# Fitting a Minibinder to a Carrier Domain

The site on this carrier domain-containing protein posed a mixed chemical problem. Its exposed leucines and phenylalanines lay among hydroxyl groups and charges, so a binder had to cover nonpolar surface while accommodating polar neighbors. The starting point was a helical minibinder of 76 residues.

Target sequence: MSVDTTTSAGSDGAPDSLGTDADAEALVAVFRRVLENPAAGVDSDFFLLGGDSLIATRVLSAIARGHGVELSFEDFLLAPTPRGLAGKIAAAR

Starting binder sequence: NRLKFFLKRIMRAYYKAGTRRARRILRRMAAVEFSEEEAEEFLEELEEEEEEEEEEFEIEEDDLDYLERQIERKAQ

Backbone model:
Amino acid sequence: MSVDTTTSAGSDGAPDSLGTDADAEALVAVFRRVLENPAAGVDSDFFLLGGDSLIATRVLSAIARGHGVELSFEDFLLAPTPRGLAGKIAAAR
Amino acid sequence: NRLKFFLKRIMRAYYKAGTRRARRILRRMAAVEFSEEEAEEFLEELEEEEEEEEEEFEIEEDDLDYLERQIERKAQ
Repeated sequence: MSVDTTTSAGSDGAPDSLGTDADAEALVAVFRRVLENPAAGVDSDFFLLGGDSLIATRVLSAIARGHGVELSFEDFLLAPTPRGLAGKIAAAR
Repeated sequence: NRLKFFLKRIMRAYYKAGTRRARRILRRMAAVEFSEEEAEEFLEELEEEEEEEEEEFEIEEDDLDYLERQIERKAQ
């Protein structure tokens, strides 16, 4: 007679980022500076915080200078948050 | 499409506040991003708007450098 009970399969945690956390934090600082809004966080939407297309250019040029990656305006529009842009930076490297 | 709308807003602002370099870059951007007919119509709209000469935006050379590189990548 067997009375063993099979347990449910566990799952592992989320995959680790490849340095995107540091990039995201740097981009939070950029958002806070260019938007003059200290409340900007890693998931803050650039446009919901009052960003516009002019200021978006400043963010993209800052990324090119500070991270060595030239993202397009399409990249920015698809992911207008520090976390999303950090992912775009990682993909472009 | 959303990208064209976004780009037109950038070009309008830089054109109104811009230097000769900024205007040259934006004409090239229009030629790369729009059809010939769209570009002509948009540039005519901008020239009609020149009656408002107030500068509302300070242009940074690093931003112009970024724009010029984006245009060159697409124009290849």

All structures and binding outcomes here were computed predictions, not measurements. At each step, a script introduced mutations into the parent sequence, the best design so far. Target residues are always identified as such, and all others belong to the binder.

Initially, L3, F6, L7 and I10 of binder helix 1 gathered around target F73, while A13, Y14 and the loop residue F57 met target L54. Helix 4 brought Y66 and L67 to target F73 and paired D62, D63 and R69 with opposite charges.

## Step 1: D63F/L67Y

For this binder, D63F/L67Y was predicted to hinder binding severely. D63 had formed a salt bridge with target R58 and a hydrogen bond to target S61, while L67 lay against target T57 and F73. The variant could not be placed reliably. Lost polar bonding or crowding by the new rings could have been responsible, and the parent sequence was kept.

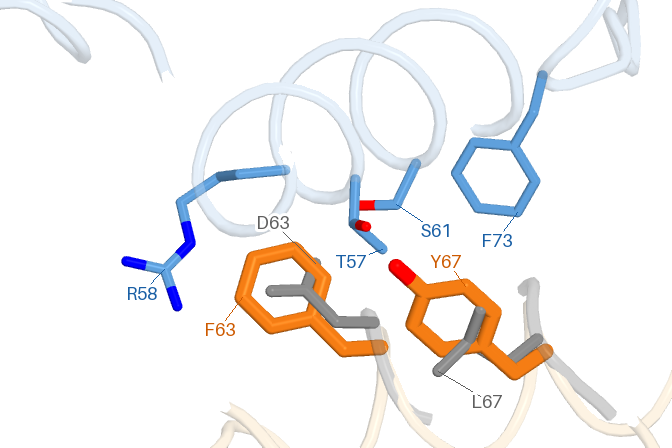
D63F/L67Y laid onto the earlier pose near target T57, R58, S61 and F73, with old side chains gray, new ones orange and target residues blue. Only one of the repeated predictions is pictured each time, with dashes for its possible hydrogen bonds; the text follows the consensus of the predictions, so the two can differ.

## Step 2: L7F/F57Y/E60R/R73V

The predicted effect of L7F/F57Y/E60R/R73V was much weaker binding, and the set was discarded. L7 had touched target F73, F57 had met target L54 and R58, and R73 had grazed target E70. E60R reversed a loop charge paired with target R58, possibly creating repulsion, but no dependable complex emerged and no single mutation could be blamed.

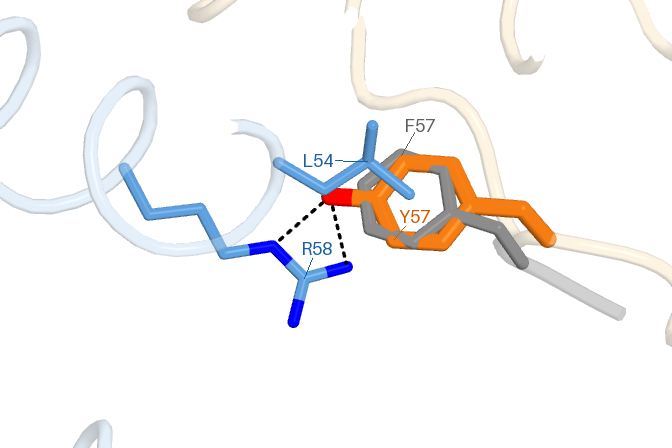
F57Y beside target L54 and R58.

## Step 3: E50A

The E50A change seemed to help predicted binding, and it entered the parent sequence. Neither side chain at this helix 3 position held a target contact, and elsewhere E60 lost its salt bridge to target R58. The contacts therefore did not explain the gain, although alanine's preference for helices may have steadied the binder.

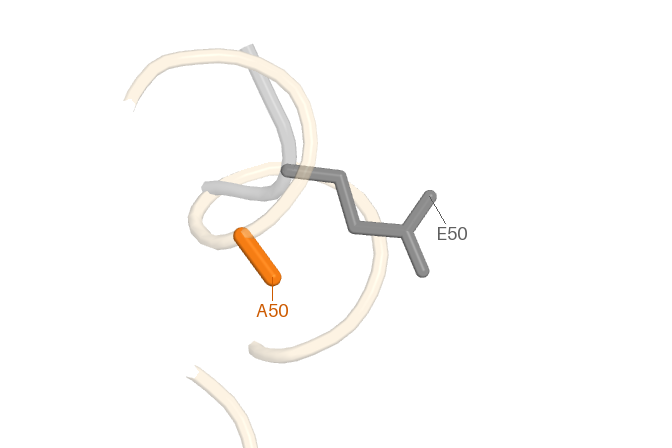
E50A, with the old binder laid onto the new pose and no target residue close enough to draw.

## Step 4: R9K/Y14R/E60K/Q70N

When R9K/Y14R/E60K/Q70N was modeled, the complex was greatly destabilized, and the set was dropped. Previously, R9 had a backbone hydrogen bond with target S53, Y14 covered target L54, E60 brushed target R58, and Q70 hydrogen-bonded to target E70. New positive charges near a leucine and an arginine were plausibly unfavorable, but the variant's position remained uncertain.

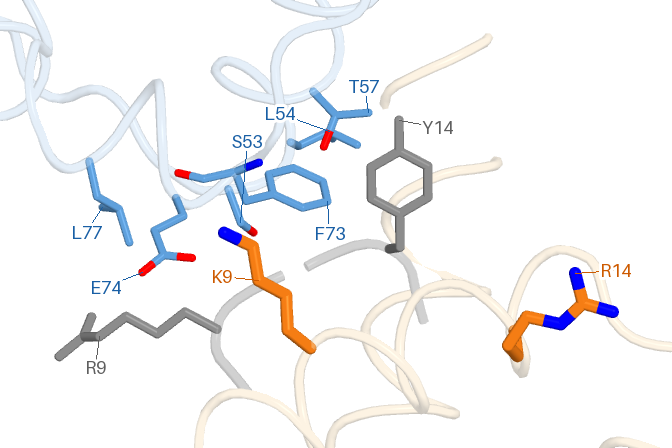
Y14R and R9K laid onto the earlier pose, with target S53, L54, T57 and F73 among the residues drawn.

## Step 5: L3N

L3N, when placed in the parent sequence, shifted predicted binding unfavorably and was not retained. Near the start of helix 1, leucine had rested on target L77, whereas asparagine only skimmed target E74 and L77. A polar amide was presumably a poor substitute for hydrocarbon against that leucine.

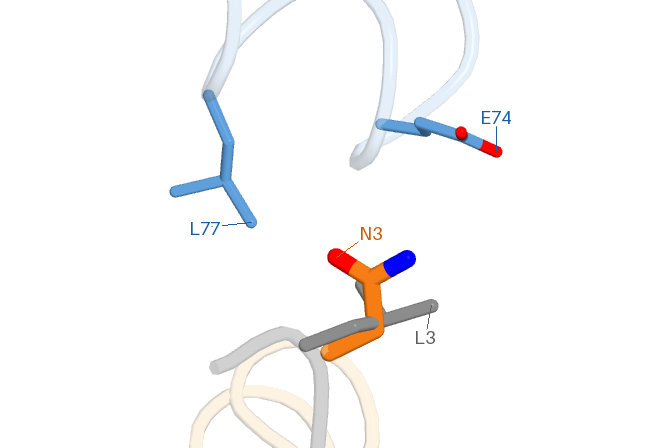
L3N beside target E74 and L77.

## Step 6: R9G/L64M

For this binder, R9G/L64M was predicted to help binding greatly, and both mutations were carried forward. G9 made only slight contact with target S53, and the backbone hydrogen bond to that serine passed from R9 to F6. A13 replaced Y14 against target L54, while D63 lost its salt bridge to target R58. Position 64 in helix 4 had no lasting target contact before or after. Helix 1 may have settled more favorably, but neither mutation was tested alone.

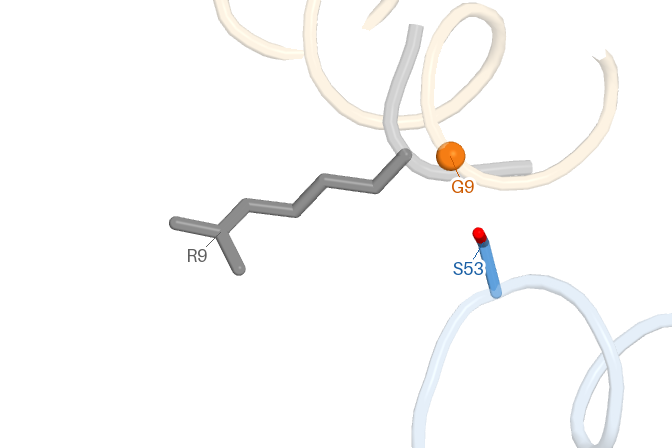
R9G beside target S53.

## Step 7: A13W/D63S/L67S/R73N

The expected effect of A13W/D63S/L67S/R73N was far weaker binding, with no well-defined complex, so the parent sequence stood. Tryptophan may have been too large where A13 met target L54. The other mutations removed side chains that had engaged target R58 and S61 (D63), covered target T57 and F73 (L67), and paired with target E70 (R73).

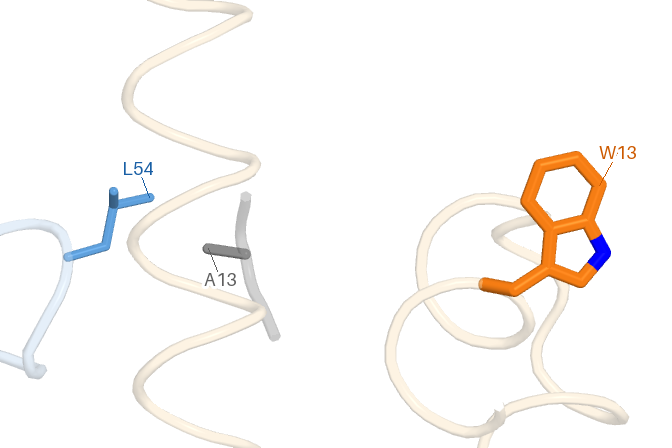
A13W laid onto the earlier pose beside target L54.

## Step 8: D62L/Y66W

The D62L/Y66W change seemed to hurt predicted binding badly and was rejected. D62 had a salt bridge with target R65 and a backbone hydrogen bond with target S61, whereas leucine merely grazed target L54. W66 preserved tyrosine's packing against target L60, S61 and F73 and added target T57, hydrogen-bonding to target E70 instead of the target L71 backbone. D63 and R69 also lost packing contacts. Removing the charge pair was one possible cause, though the two mutations were not separated.

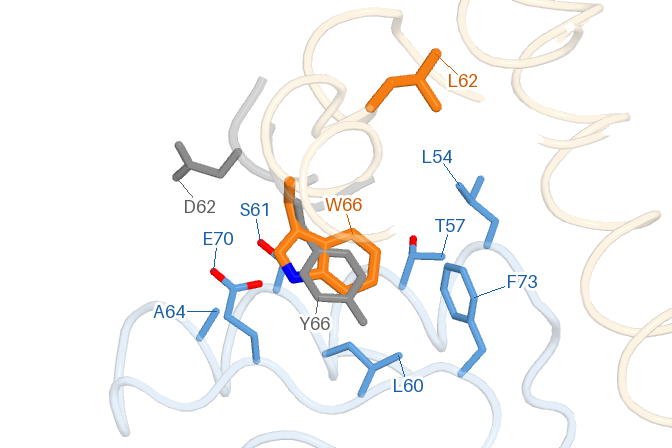
Y66W and D62L with target L54, T57, L60, S61, E70 and F73.

## Step 9: Y66N

When Y66N was modeled, the complex was strongly destabilized, so tyrosine stayed. Asparagine still touched target S61 but no longer reached target L60, F73 or the backbone of target L71. Q70 took over the hydrogen bond to that backbone, which suggested that the missing aromatic surface was the greater loss.

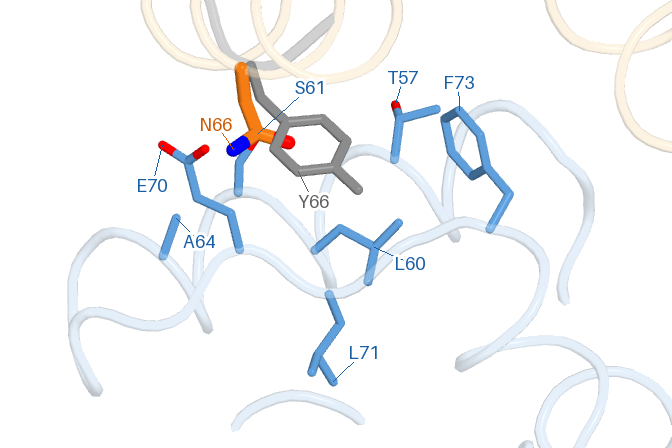
Y66N with target L60, S61, L71 and F73.

## Step 10: D63A/R69I

D63A/R69I, introduced into the parent sequence, shifted predicted binding unfavorably and was set aside. A63 touched target T57 but gave up aspartate's contact with target R58 and its hydrogen bond to target S61. I69 could not keep arginine's salt bridge to target E70. E60 paired with target R58 again, apparently without making up for the polar contacts lost along helix 4.

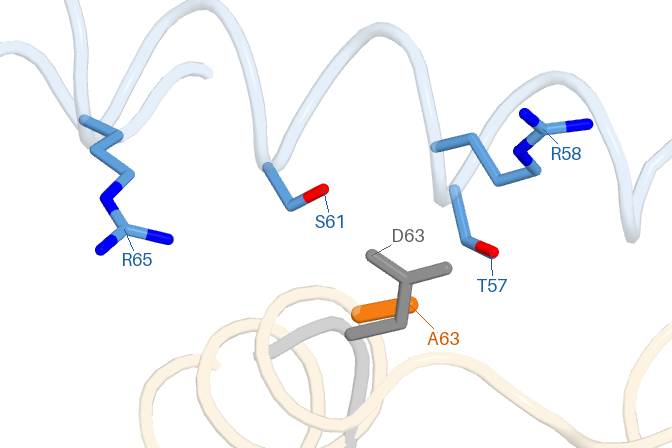
D63A with target T57, R58, S61 and R65.

## Step 11: Y66H/Q70N

For this binder, Y66H/Q70N was predicted to hinder binding severely, and neither mutation was kept. Histidine offered a smaller, more polar ring where tyrosine had covered target L60 and F73. Asparagine shortened the side chain that had hydrogen-bonded to target E70. Either could have mattered, but the modeled arrangement was too uncertain to show new contacts.

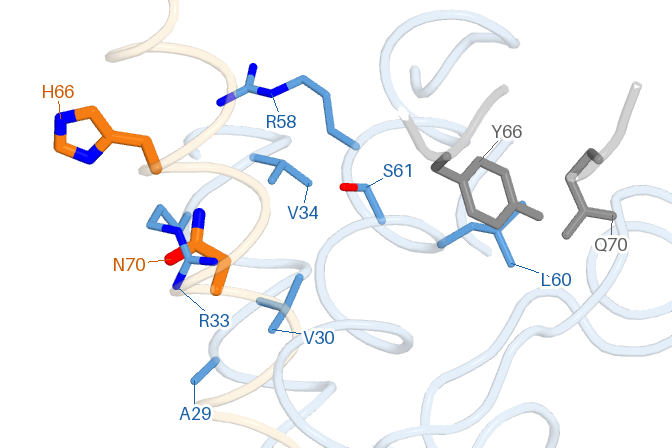
Y66H/Q70N laid onto the earlier pose, with target R33, V34, R58, L60 and S61 among the residues drawn.

## Step 12: A31Y/E60P/D62E/Y66W

The predicted effect of A31Y/E60P/D62E/Y66W was stronger binding, and all four mutations joined the parent sequence. W66 again spread across target T57, L60, S61 and F73 and hydrogen-bonded to target E70. E62 stayed against target R65, while the salt bridge to that arginine passed to D63. I10 gained contact with target T57, and Y14 returned to target L54. Positions 31 in helix 2 and 60 in the loop held no persistent target contact before or after.

Comparison with step 8 showed that W66 was acceptable in a different combination. Keeping an acid at position 62 may have made the difference, but A31Y or E60P could also have contributed.

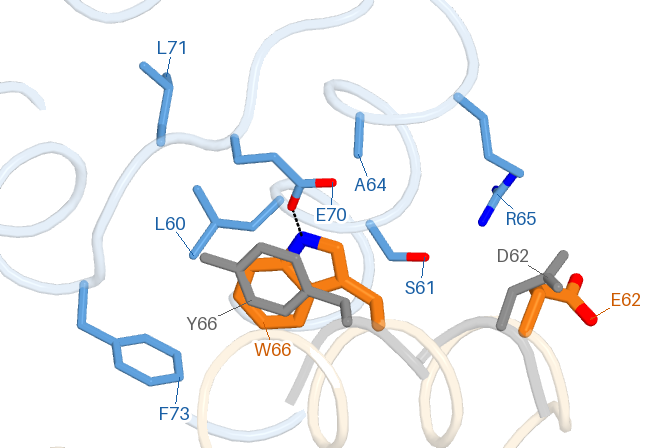
Y66W and D62E with target L60, S61, R65, E70 and F73.

## Step 13: E36R

The E36R change seemed to hurt predicted binding greatly and was discarded. Neither residue at this helix 3 position engaged the target, yet I10 lost contact with target T57 and D63 lost its salt bridge to target R65. The charge reversal may have acted indirectly, through the binder's fold or overall electrostatics.

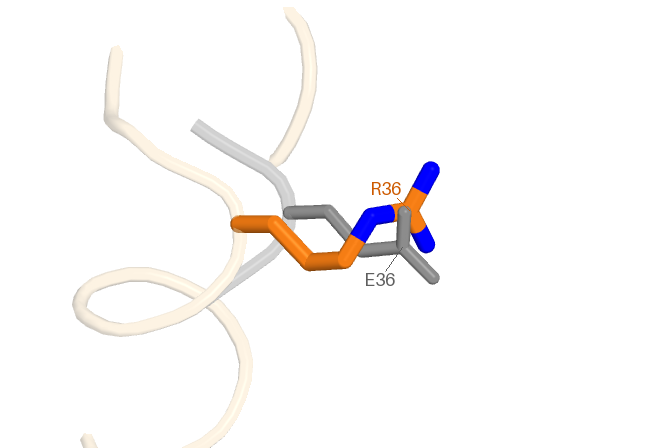
E36R, with no target residue close enough to draw.

## Step 14: E53A/K74A

When E53A/K74A was modeled, the complex was essentially unaffected, and the parent sequence was retained. Neither position 53, in a loop, nor position 74, in helix 4, had a sustained target contact before or after mutation.

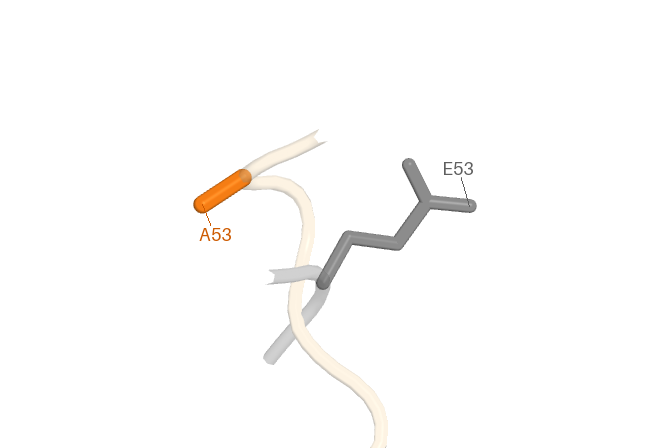
E53A, with no target residue within drawing range.

## Step 15: I10Y

I10Y, when placed in the parent sequence, shifted predicted binding sharply for the worse and was rejected. Isoleucine had fitted against target S53, T57 and F73, whereas the variant found no convincing placement. The longer, rigid tyrosine probably did not fit the space between helix 1 and the target.

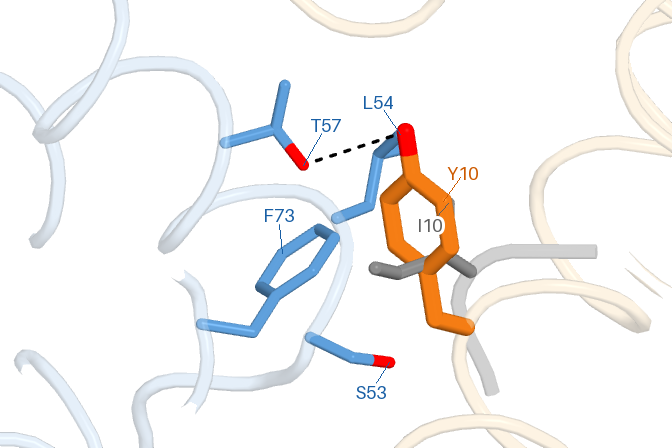
I10Y with target S53, L54, T57 and F73.

## Step 16: K16R/F42L

For this binder, K16R/F42L was predicted to hinder binding greatly and was dropped. Neither position 16 in helix 1 nor position 42 in helix 3 kept contact with the target in either design, although I10 lost its packing against target T57. A disturbance of the binder's internal packing was possible, but the contacts left the cause open.

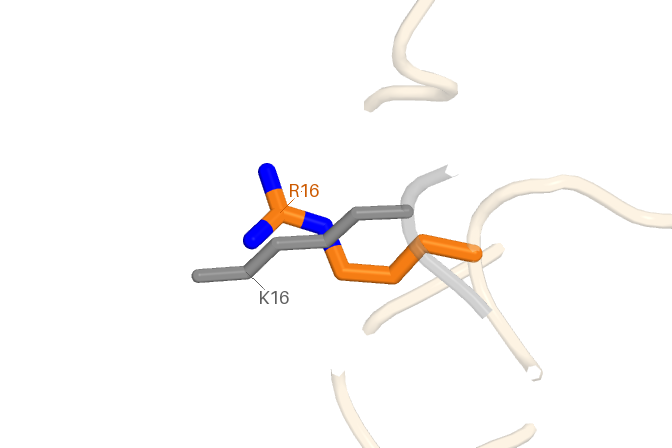
K16R, with no target residue near enough to show.

## Step 17: F57W/Q70H

The computed effect of F57W/Q70H was much weaker binding, so the parent sequence remained. W57 lay against target L54 as phenylalanine had, while H70 exchanged glutamine's hydrogen bond to target E70 for contact with target S72 and F73. The lost bond or the extra bulk in the loop may have outweighed that new packing.

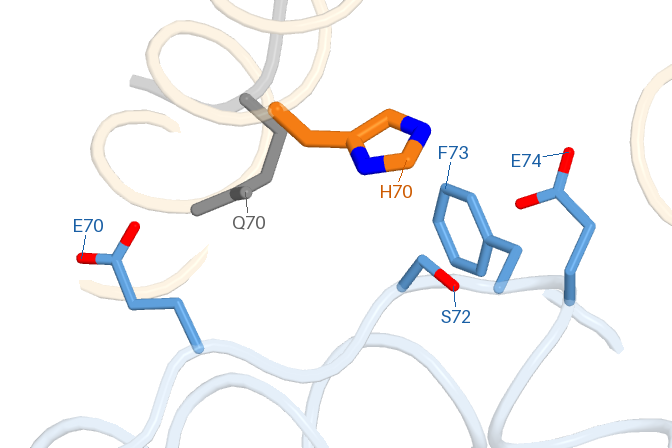
Q70H with target E70, S72, F73 and E74.

## Step 18: E53A

The E53A change seemed to hurt predicted binding severely and was not adopted. E53 had no regular target contact, yet the variant could not be positioned with confidence. The same mutation had been neutral alongside K74A in step 14. Removing both charges preserved the binder's net charge, which may have mattered, but the contacts did not explain the difference.

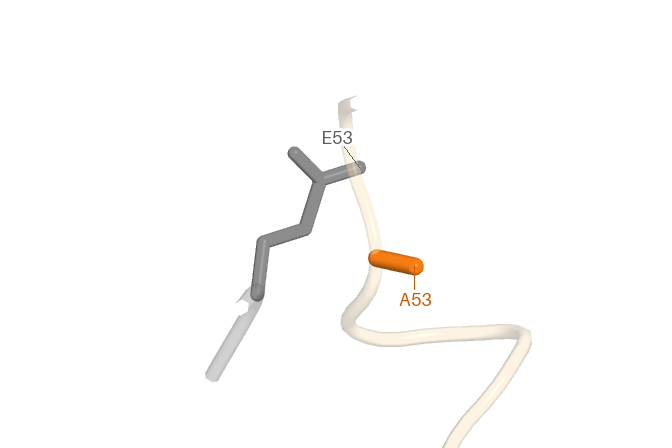
E53A, with no target residue close enough to appear.

## Step 19: I59W

When I59W was modeled, the complex was greatly destabilized, and isoleucine was kept. This loop residue had only brushed target L54. Tryptophan settled against that leucine, but F57 lost its own contact there, and F6 lost its backbone hydrogen bond with target S53. The large ring apparently gained its place by displacing existing interactions.

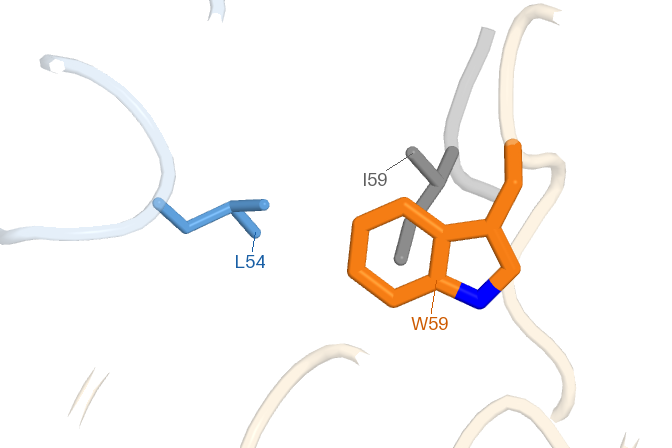
I59W beside target L54.

## The resulting design

The best design was the one from step 12. It carried R9G/A31Y/E50A/E60P/D62E/L64M/Y66W and was predicted to bind far better than the starting binder, with a confidently modeled interface.

Final binder sequence: NRLKFFLKGIMRAYYKAGTRRARRILRRMAYVEFSEEEAEEFLEELEEEAEEEEEEFEIPEEDMDWLERQIERKAQ

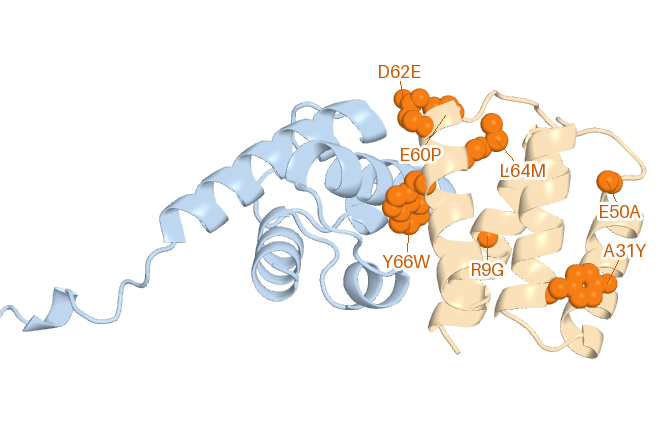
The whole final complex, with the target pale blue, the binder pale orange and side chains that differ from the start as orange spheres.

## What the predictions favored

The predictions favored a closely fitted nonpolar cluster around target F73, built from F6, L7, I10, W66 and L67. Position 66 suited a large aromatic side chain able to donate a hydrogen bond, either tyrosine or, in the accepted combination, tryptophan. Position 10 suited compact isoleucine, and position 3 suited leucine against target L77. A13, Y14 and F57 covered target L54.

Around this cluster, the favored design placed acids at positions 62 and 63 toward target R58, S61 and R65, and offered R69 and Q70 as polar partners for target E70. Much of the support for these choices came from combined mutations and was correspondingly less certain.

The predictions argued against small polar residues at positions 3 and 66, bulky rings at positions 10 and 59, and combinations that stripped polar partners from helix 4. They also disfavored E36R and E53A alone, so positions outside the interface could not be assumed free to change.